# Shaping a minibinder for an SGNH/GDSL hydrolase

Target, an SGNH/GDSL hydrolase family protein from Chitinophagia (possibly one domain of it): MKPYFFILFAFFVMACASPEDPTMDKQLWAFSPQNNQGNFDKALLPLLNNYQELLKGVAAADTAYIFNAAKTLIQLTDSFPAATITFKDSLLHEQVKQSLNNINAELQGLLAEQTLPALNMATHMVSIQFLNLLATVGYQEKNIYVFNVQDEKLEDGLIWFGWNKTATDPYHPSRKGEIVAQQLLQE

Starting design, a 65-residue minibinder: MSDERERLRKLLQKAFRLAKERGKDRLDGDDIDEIERALGAPLDEQELRMAFLYLQIFAEAARRR

The predicted pose of the binder on its target:
Amino acid sequence: MKPYFFILFAFFVMACASPEDPTMDKQLWAFSPQNNQGNFDKALLPLLNNYQELLKGVAAADTAYIFNAAKTLIQLTDSFPAATITFKDSLLHEQVKQSLNNINAELQGLLAEQTLPALNMATHMVSIQFLNLLATVGYQEKNIYVFNVQDEKLEDGLIWFGWNKTATDPYHPSRKGEIVAQQLLQE
Amino acid sequence: MSDERERLRKLLQKAFRLAKERGKDRLDGDDIDEIERALGAPLDEQELRMAFLYLQIFAEAARRR
């Protein structure tokens, strides 16, 4: 059994990747559908769509747009219909609730930021919180592509995710991001 | 609120540096102990999952740079 990291490497690192099956080498995390009915994935879609709106605001350097998108996301995390979602494992219900609270907390912090670099850092952290939630539940509604770009202040670089294989870098809109992970639909 | 956000940021930066410096794609118990000492408190389950996910994303990116 290969380590989880090696599944990702077809386009970026030629470790133990299958040379002719790009889907085997594109997955960052082990896919494990934890939601038998798919209703969680559909209920998440408004949050994910409004996360994309946050990215648009960041790409435009438009603080009013950024704050409006963040406020919408806060409302959606607060009103998420967790009680109508069925999970096989009751532990996942608590993990999902905690992840949504963590996303909410990052967005509240984002609303207090006063500079574009701080808003970029906050957006990076929101992206990571969303990815943690998606990995926890094994999201299956759409393909997810994760991008990384180098940053002068953060040695790790900044990340975001989206629906398409190519994306404008929201932190530096004249650049394109490099895909570093993905979660592809299994059907 | 600011302190909790700063703690998470420090956690992820430390995990990234350990992966890069030690050629690792996973944290072991000694790595976790070192991070906990640096942060001054034990990591909870969410923090550990976040660090492992971040390591998977950024350790791969770091190896290619």
């Amino acid at each position: 059994m290969k380590p989880y990291f090696f599944i990702l490497f077809a386009f970026f690192v030629m470790a133990c990747a299958s040379p002719e099956d790009p889907t085997m080498d594109k997955q960052l995390w082990a896919f494990s559908p934890q939601n038998n009915q798919g209703n969680f994935d559909k209920a998440l879609l408004p949050l994910l769509n409004n996360y994309q709106e946050l990215l648009k605001g960041v790409a435009a350097a438009d603080t009013a747009y950024i704050f409006n998108a963040a406020k919408t996301l806060i409302q959606l995390t607060d009103s998420f219909p967790a009680a109508t979602i069925t999970f096989k494992d009751s532990l996942l219900h608590e993990q999902v609730k905690q992840s949504l609270n963590n996303i909410n907390a990052e967005l509240q912090g984002l609303l207090a930021e006063q500079t574009l670099p701080a808003l970029n850092m906050a957006t990076h952290m929101v992206s990571i919180q969303f990815l943690n939630l998606l990995a926890t539940v094994g999201y299956q509604e759409k393909n997810i592509y994760v991008f990384n770009v180098q940053d002068e202040k953060l040695e790790d670089g900044l990340i975001w995710f989206g629906w398409n294989k190519t994306a404008t870098d929201p932190y530096h809109p004249s650049r394109k991001g490099e895909i570093v992970a993905q979660q592809l639909l299994q059907e | 609120m600011s302190d909790e956000r700063e703690r998470l940021r420090k956690l992820l930066q430390k995990a990234f540096r350990l992966a890069k410096e030690r050629g690792k794609d996973r944290l072991d118990g000694d790595d976790i102990d070192e991070i906990e000492r640096a942060l001054g408190a034990p990591l909870d389950e969410q923090e550990l999952r976040m660090a492992f996910l971040y390591l998977q994303i950024f350790a791969e990116a770091a190896r290619r740079r």

The binder lays helices 1 and 3 across a target surface that includes the Met125–Asn132 helical stretch, the Leu154–Asp156 loop and the Val180 strand. All structures and binding effects here are computed, not measured. Each round mutates the working design, the best so far, and is compared with it.

## The faces of helices 1 and 3

Q: Round 1 tries E4R and F58W. Binder Glu4 has no steady contact, while Phe58 rests on target Asn148, Asp156 and Ile159. What happens?

A: The variant ranks far worse, and the model cannot place it confidently. That leaves no contacts to explain the loss, and either mutation could be responsible.

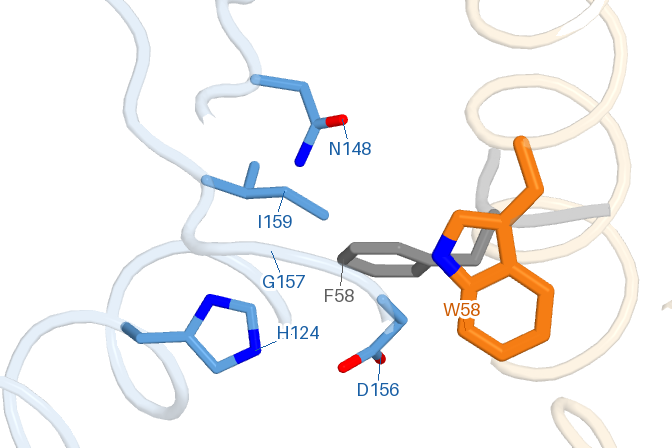
F58W near target Asn148, Asp156 and Ile159, with the old side chain gray, the new one orange and target residues blue. The close-ups each come from a single predicted structure, whose polar contacts are dashed; a bond that most other predictions lack is treated as absent in the text.

Q: Round 2 pairs F16A with M50Q. Binder Phe16 lies against target Glu155 and Asp156, and Met50 against Ile128, Gln129 and Asn132. How does it fare?

A: It is predicted to bind far worse, with no reliable pose. Removing a ring and making Met50 polar probably weakens packing on both helices.

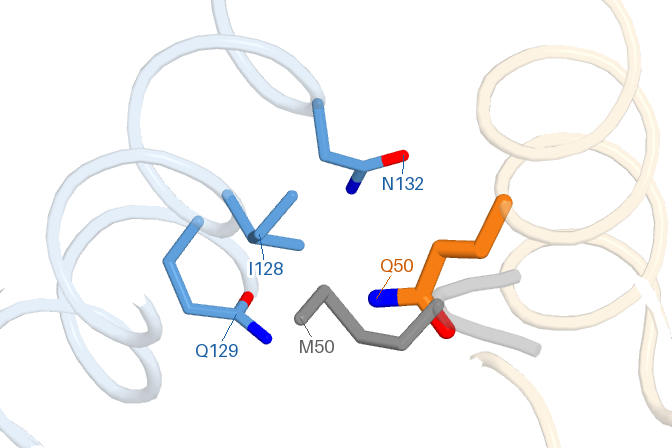
M50Q beside target Ile128, Gln129 and Asn132.

Q: Round 3 makes L53E and Y54F. Binder Leu53 touches target Trp29, Leu131 and Asn132; Tyr54 touches His124 and Ile128 and hydrogen-bonds to Asp156. What follows?

A: The pair comes out far behind in the prediction, its placement uncertain. A charge among greasy neighbours could be costly, as could losing the tyrosine hydroxyl.

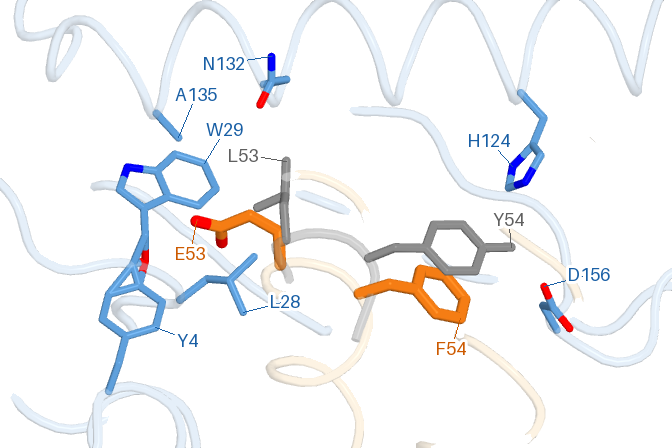
L53E and Y54F overlaid on the working design's pose, near target Trp29, Asn132 and Asp156.

Q: Round 4 brings E45R and R64Q. Binder Glu45 hydrogen-bonds to target Gln95, and Arg64 grazes Ile179 and Val180. What is the effect?

A: The modelled interaction gets much weaker, and the binder shifts. Gln64 settles on target Val180, but Arg45 only brushes Leu91 and Gln95. The lost hydrogen bond or altered charges may contribute.

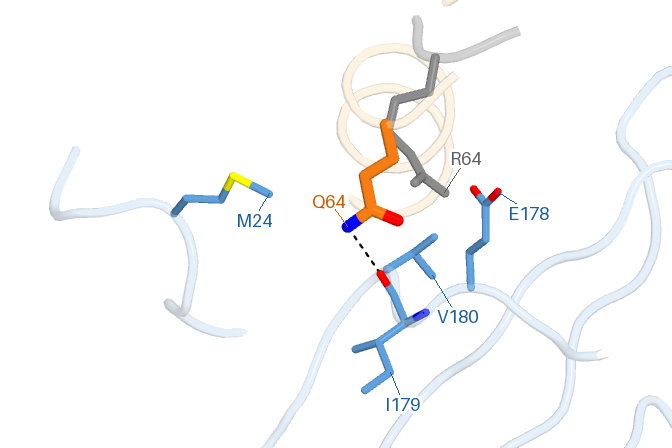
R64Q near target Ile179 and Val180, with the old binder overlaid on the new pose.

Q: Round 5 combines F16H and F58A, replacing the binder's rings at target Glu155 and Asp156 and at Asn148, Asp156 and Ile159, respectively. How does it rank?

A: It ranks worse, in a shifted pose. His16 keeps its packing and hydrogen-bonds to target Asp156, but Ala58 has no lasting contact, and binder Lys20 loses its salt bridge to Glu155. The missing bulk at 58 may outweigh the new bond.

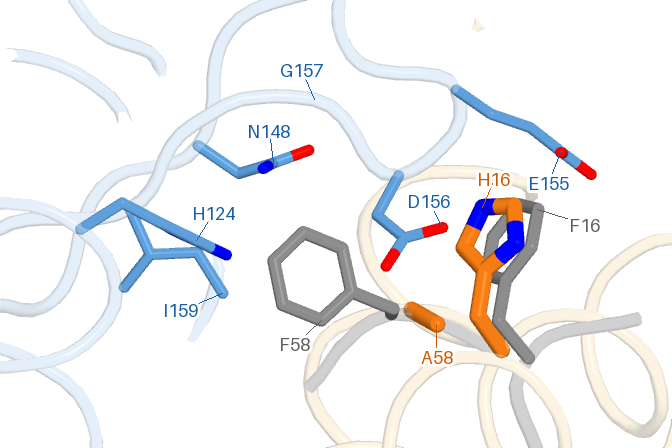
F16H and F58A near target Asn148, Glu155, Asp156 and Ile159.

## Around the target's Met125 and Asn132

Q: Round 6 tests R9L alone. Binder Arg9 only skims target Met121 and Met125. What does leucine do?

A: The modelled interaction gets stronger, and R9L enters the working design. Leu9 nestles against target Met125 and Leu154, a hydrophobic patch that likely suits it better than a charged side chain. The gain comes despite the loss of binder Lys20's salt bridge.

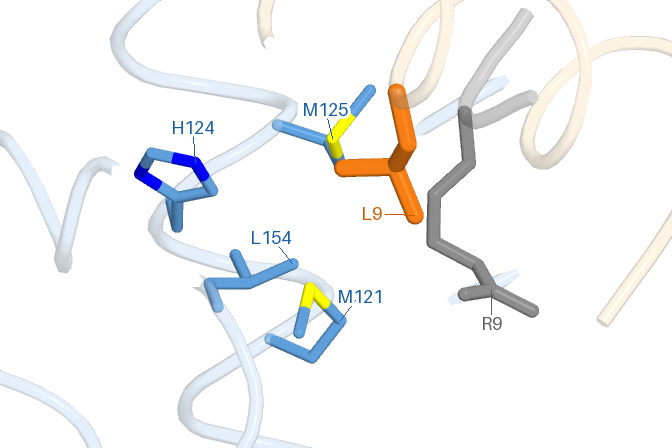
R9L among target Met121, Met125 and Leu154.

Q: Round 7 introduces F52R and L53M. Binder Phe52 touches target Phe12, and Leu53 touches Trp29 and Leu131. Where does this lead?

A: The pair comes out ahead in the prediction, and both mutations are kept. Arg52 has no steady partner, while Met53 lies on target Leu131, Asn132 and Ala135. Binder Met50 gains a backbone hydrogen bond to Asn132. Flexible methionine may seat the helix better, though its effect is not isolated.

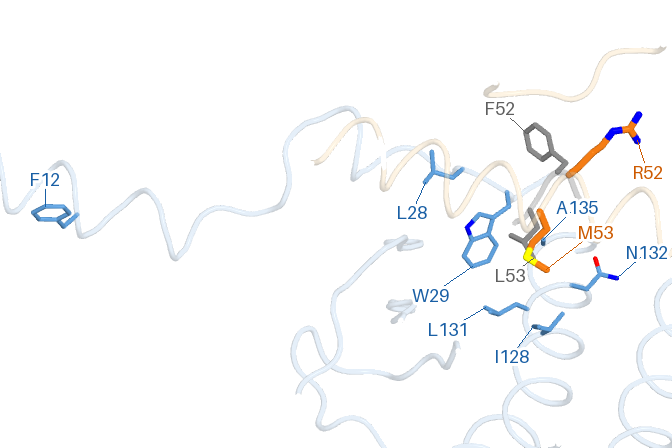
F52R and L53M near target Phe12, Leu131, Asn132 and Ala135.

Q: Round 8 tries R64V. Binder Arg64 now forms a salt bridge with target Asp21 and a hydrogen bond with Thr23. Does the ranking move?

A: It stays about level, so Arg64 remains. Val64 just grazes target Gln182, suggesting that those peripheral polar contacts add little.

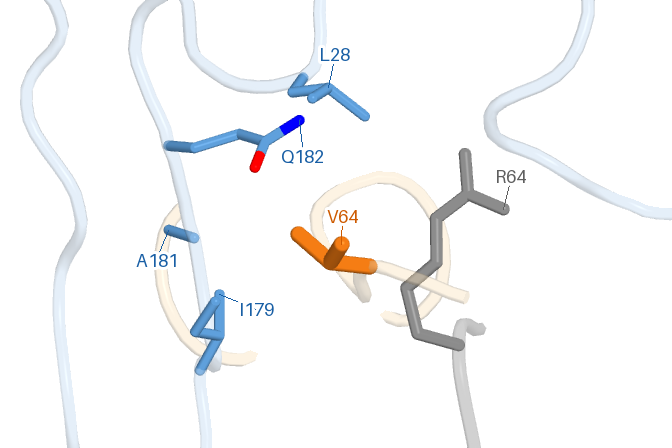
R64V near target Ala181 and Gln182, with the old binder overlaid on the new pose.

Q: Round 9 makes M53I and F58P. Binder Met53 sits on target Leu131, Asn132 and Ala135, and Phe58 on Asn148. What results?

A: The variant is far inferior by the score and has no dependable pose. Proline cannot donate a backbone hydrogen bond and may disrupt helix 3; branched isoleucine could also fit poorly.

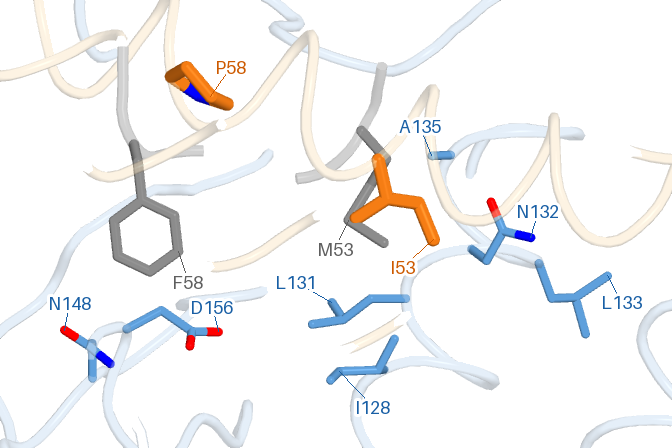
M53I and F58P overlaid on the working design's pose, near target Leu131, Asn132 and Asn148.

Q: Round 10 joins L8F and Q46F. Binder Leu8 touches target Met125; Gln46 touches Gln98 and hydrogen-bonds to Ser99, Asn132 and the Gln95 backbone. What changes?

A: Predicted binding is about the same, and neither is kept. Phe8 stays on target Met125, while Phe46 leans on Gln98 and Asn102. New packing may offset the lost hydrogen bonds.

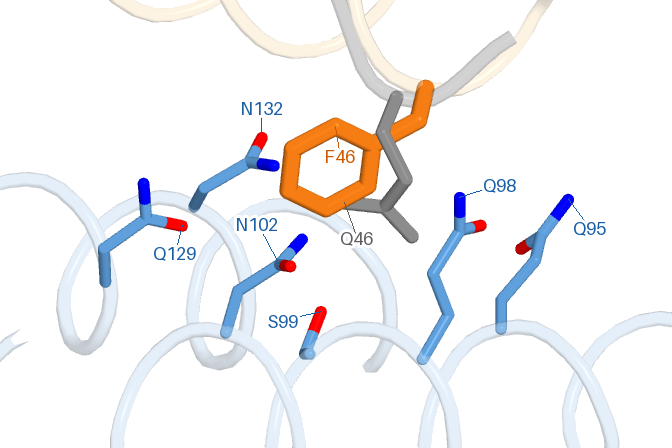
Q46F among target Gln95, Gln98, Ser99, Asn102 and Asn132.

## The Val180 strand, the Glu155 loop and Gln95

Q: Round 11 combines D33A with F58W. Binder Asp33, on helix 2, has no steady contact, and Phe58 touches target Asn148. How does this pairing do?

A: It is predicted to bind better, and both mutations carry forward. Ala33 makes no steady contact, while Trp58 spans target Asn148 and Val180. The broader ring plausibly helps, though D33A could act indirectly. Round 1's loss may therefore reflect E4R or the earlier background.

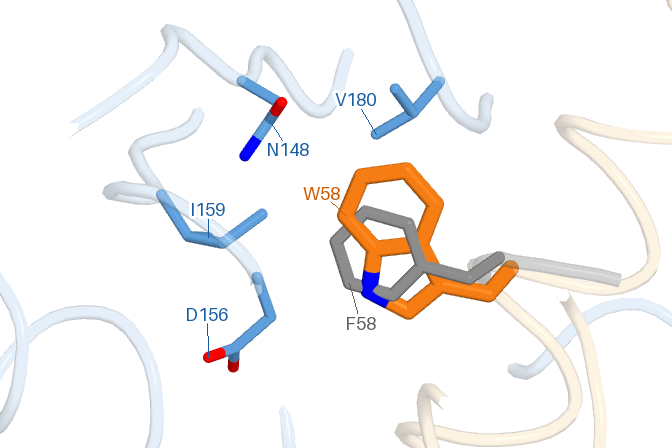
F58W near target Asn148, Ile159 and Val180.

Q: Round 12 tries Q56L and A61V. Binder Gln56 touches target Trp29, and Ala61 sits against Val180, sharing a backbone-to-backbone hydrogen bond. What happens?

A: The design ranks worse. Leu56 finds no steady partner, and Val61 touches target Val180 without the hydrogen bond. A larger side chain may hold the backbones apart.

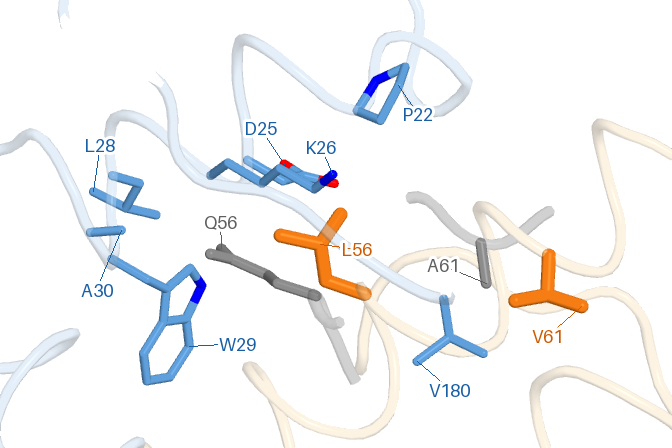
Q56L and A61V near target Trp29 and Val180.

Q: Round 13 pairs L9V with R17F. Binder Leu9 contacts target Met121, Met125 and Leu154, while Arg17 forms a salt bridge with Glu155. What is the outcome?

A: The modelled interaction gets far weaker, and the pose moves. Val9 scarcely reaches target Met125 and Leu154, Phe17 has no stable contact, and binder Gln13 loses its hydrogen bond to Glu155. Shorter reach and lost charge pairing probably both loosen helix 1.

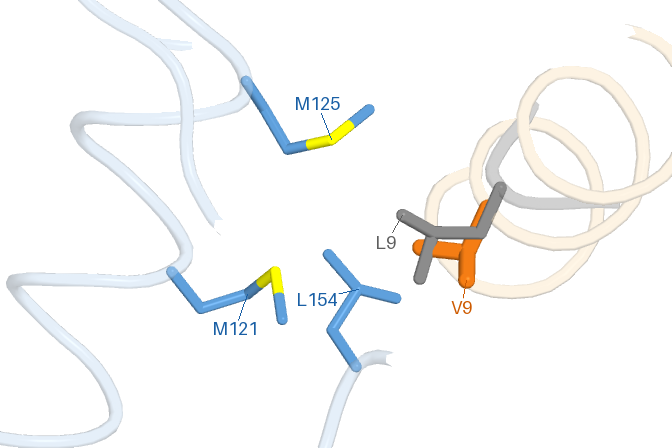
L9V beside target Met121, Met125 and Leu154.

Q: Round 14 makes Q56V and A61L, again replacing binder Gln56 at target Trp29 and Ala61 at Val180. How do these side chains fare?

A: They come out behind in the prediction. Val56 meets target Gln27 and Leu28, and Leu61 meets Glu178 and Val180, but the backbone hydrogen bond disappears again. This fits a preference for a small residue at 61, although losing Gln56 may matter too.

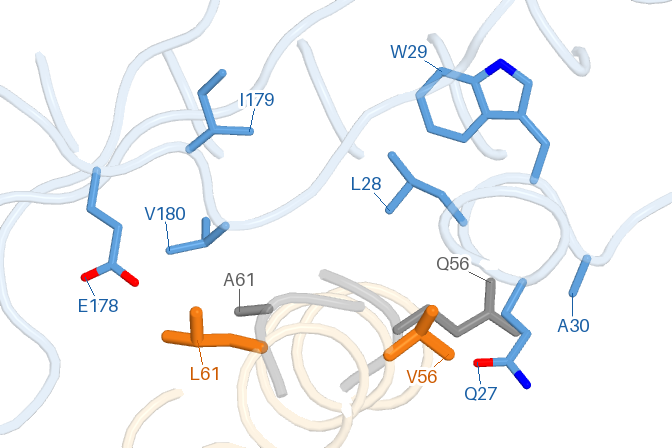
Q56V and A61L near target Gln27, Leu28, Glu178 and Val180.

Q: Round 15 brings E45I and R65N. Binder Glu45 rests on target Gln95, and Arg65 brushes Glu178. Is there a difference?

A: The ranking hardly moves, and the working design stands. Ile45 still touches target Gln95, while Asn65 has no steady contact. Neither original charge seems essential here.

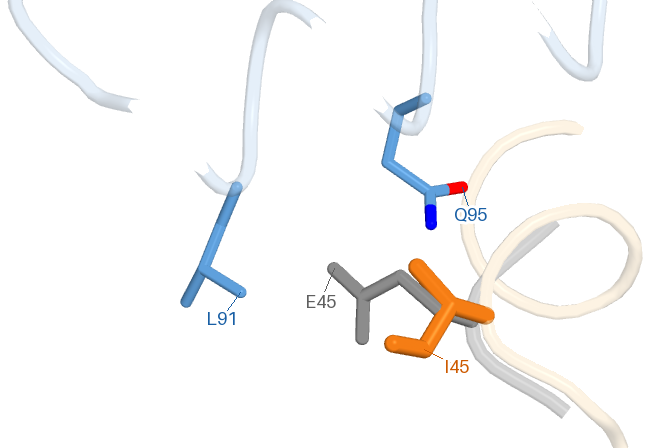
E45I beside target Leu91 and Gln95.

Q: Round 16 tests F16Y on the binder ring lying against target Glu155 and Asp156. What does a hydroxyl do?

A: Predicted binding is essentially unchanged, so Phe16 stays. Tyr16 covers the same target residues without a hydrogen bond of its own, suggesting either ring will serve.

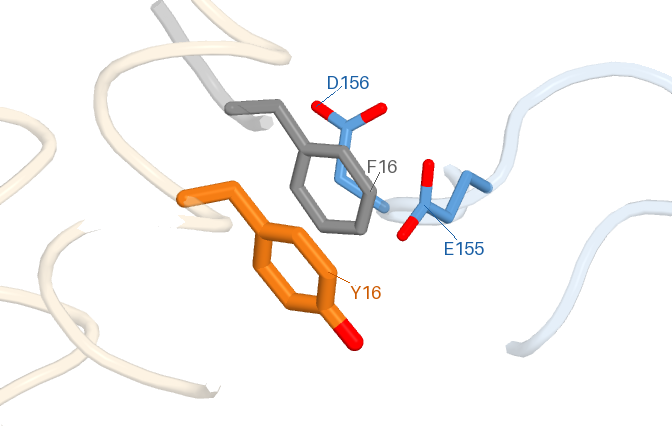
F16Y against target Glu155 and Asp156.

## What this target wants from a binder

The best design comes from round 11 and carries R9L, D33A, F52R, L53M and F58W. It ranks far better than the start, with a confidently predicted interface.

Final design: MSDERERLLKLLQKAFRLAKERGKDRLDGDDIAEIERALGAPLDEQELRMARMYLQIWAEAARRR

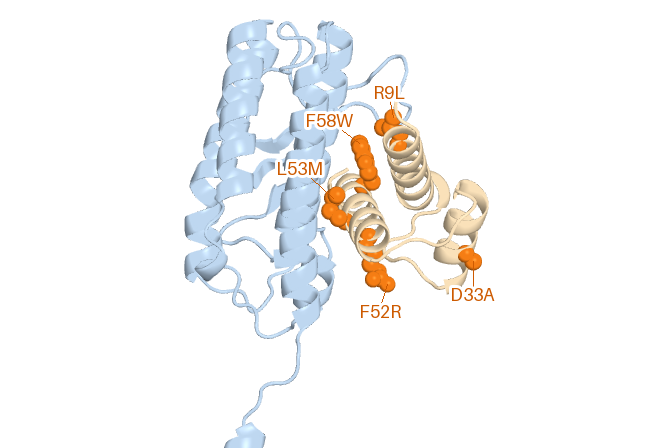
The final complex, with the target pale blue, the binder pale orange and side chains that differ from the start as orange spheres.

On binder helix 1, the predictions favor leucine at 9, filling the target's Met121, Met125 and Leu154 patch; this is the only gain traced to a single mutation. They also favor keeping an aromatic ring at 16 and arginine at 17 beside the acidic Glu155–Asp156 loop.

On helix 3, they favor methionines at 50 and 53 around target Asn132, Tyr54 bonded to Asp156, and tryptophan at 58 reaching Asn148 and Val180. Gln56 stays by target Trp29, and a small alanine at 61 lets the backbone meet Val180. These preferences rest on paired mutations and are less certain.

Binder positions 8, 46, 64 and 65 appear more tolerant, as does 45 when given isoleucine. The predictions argue against proline within helix 3, charged or polar replacements at 50 and 53, shrinking 9 or 58, and adding bulk at 61.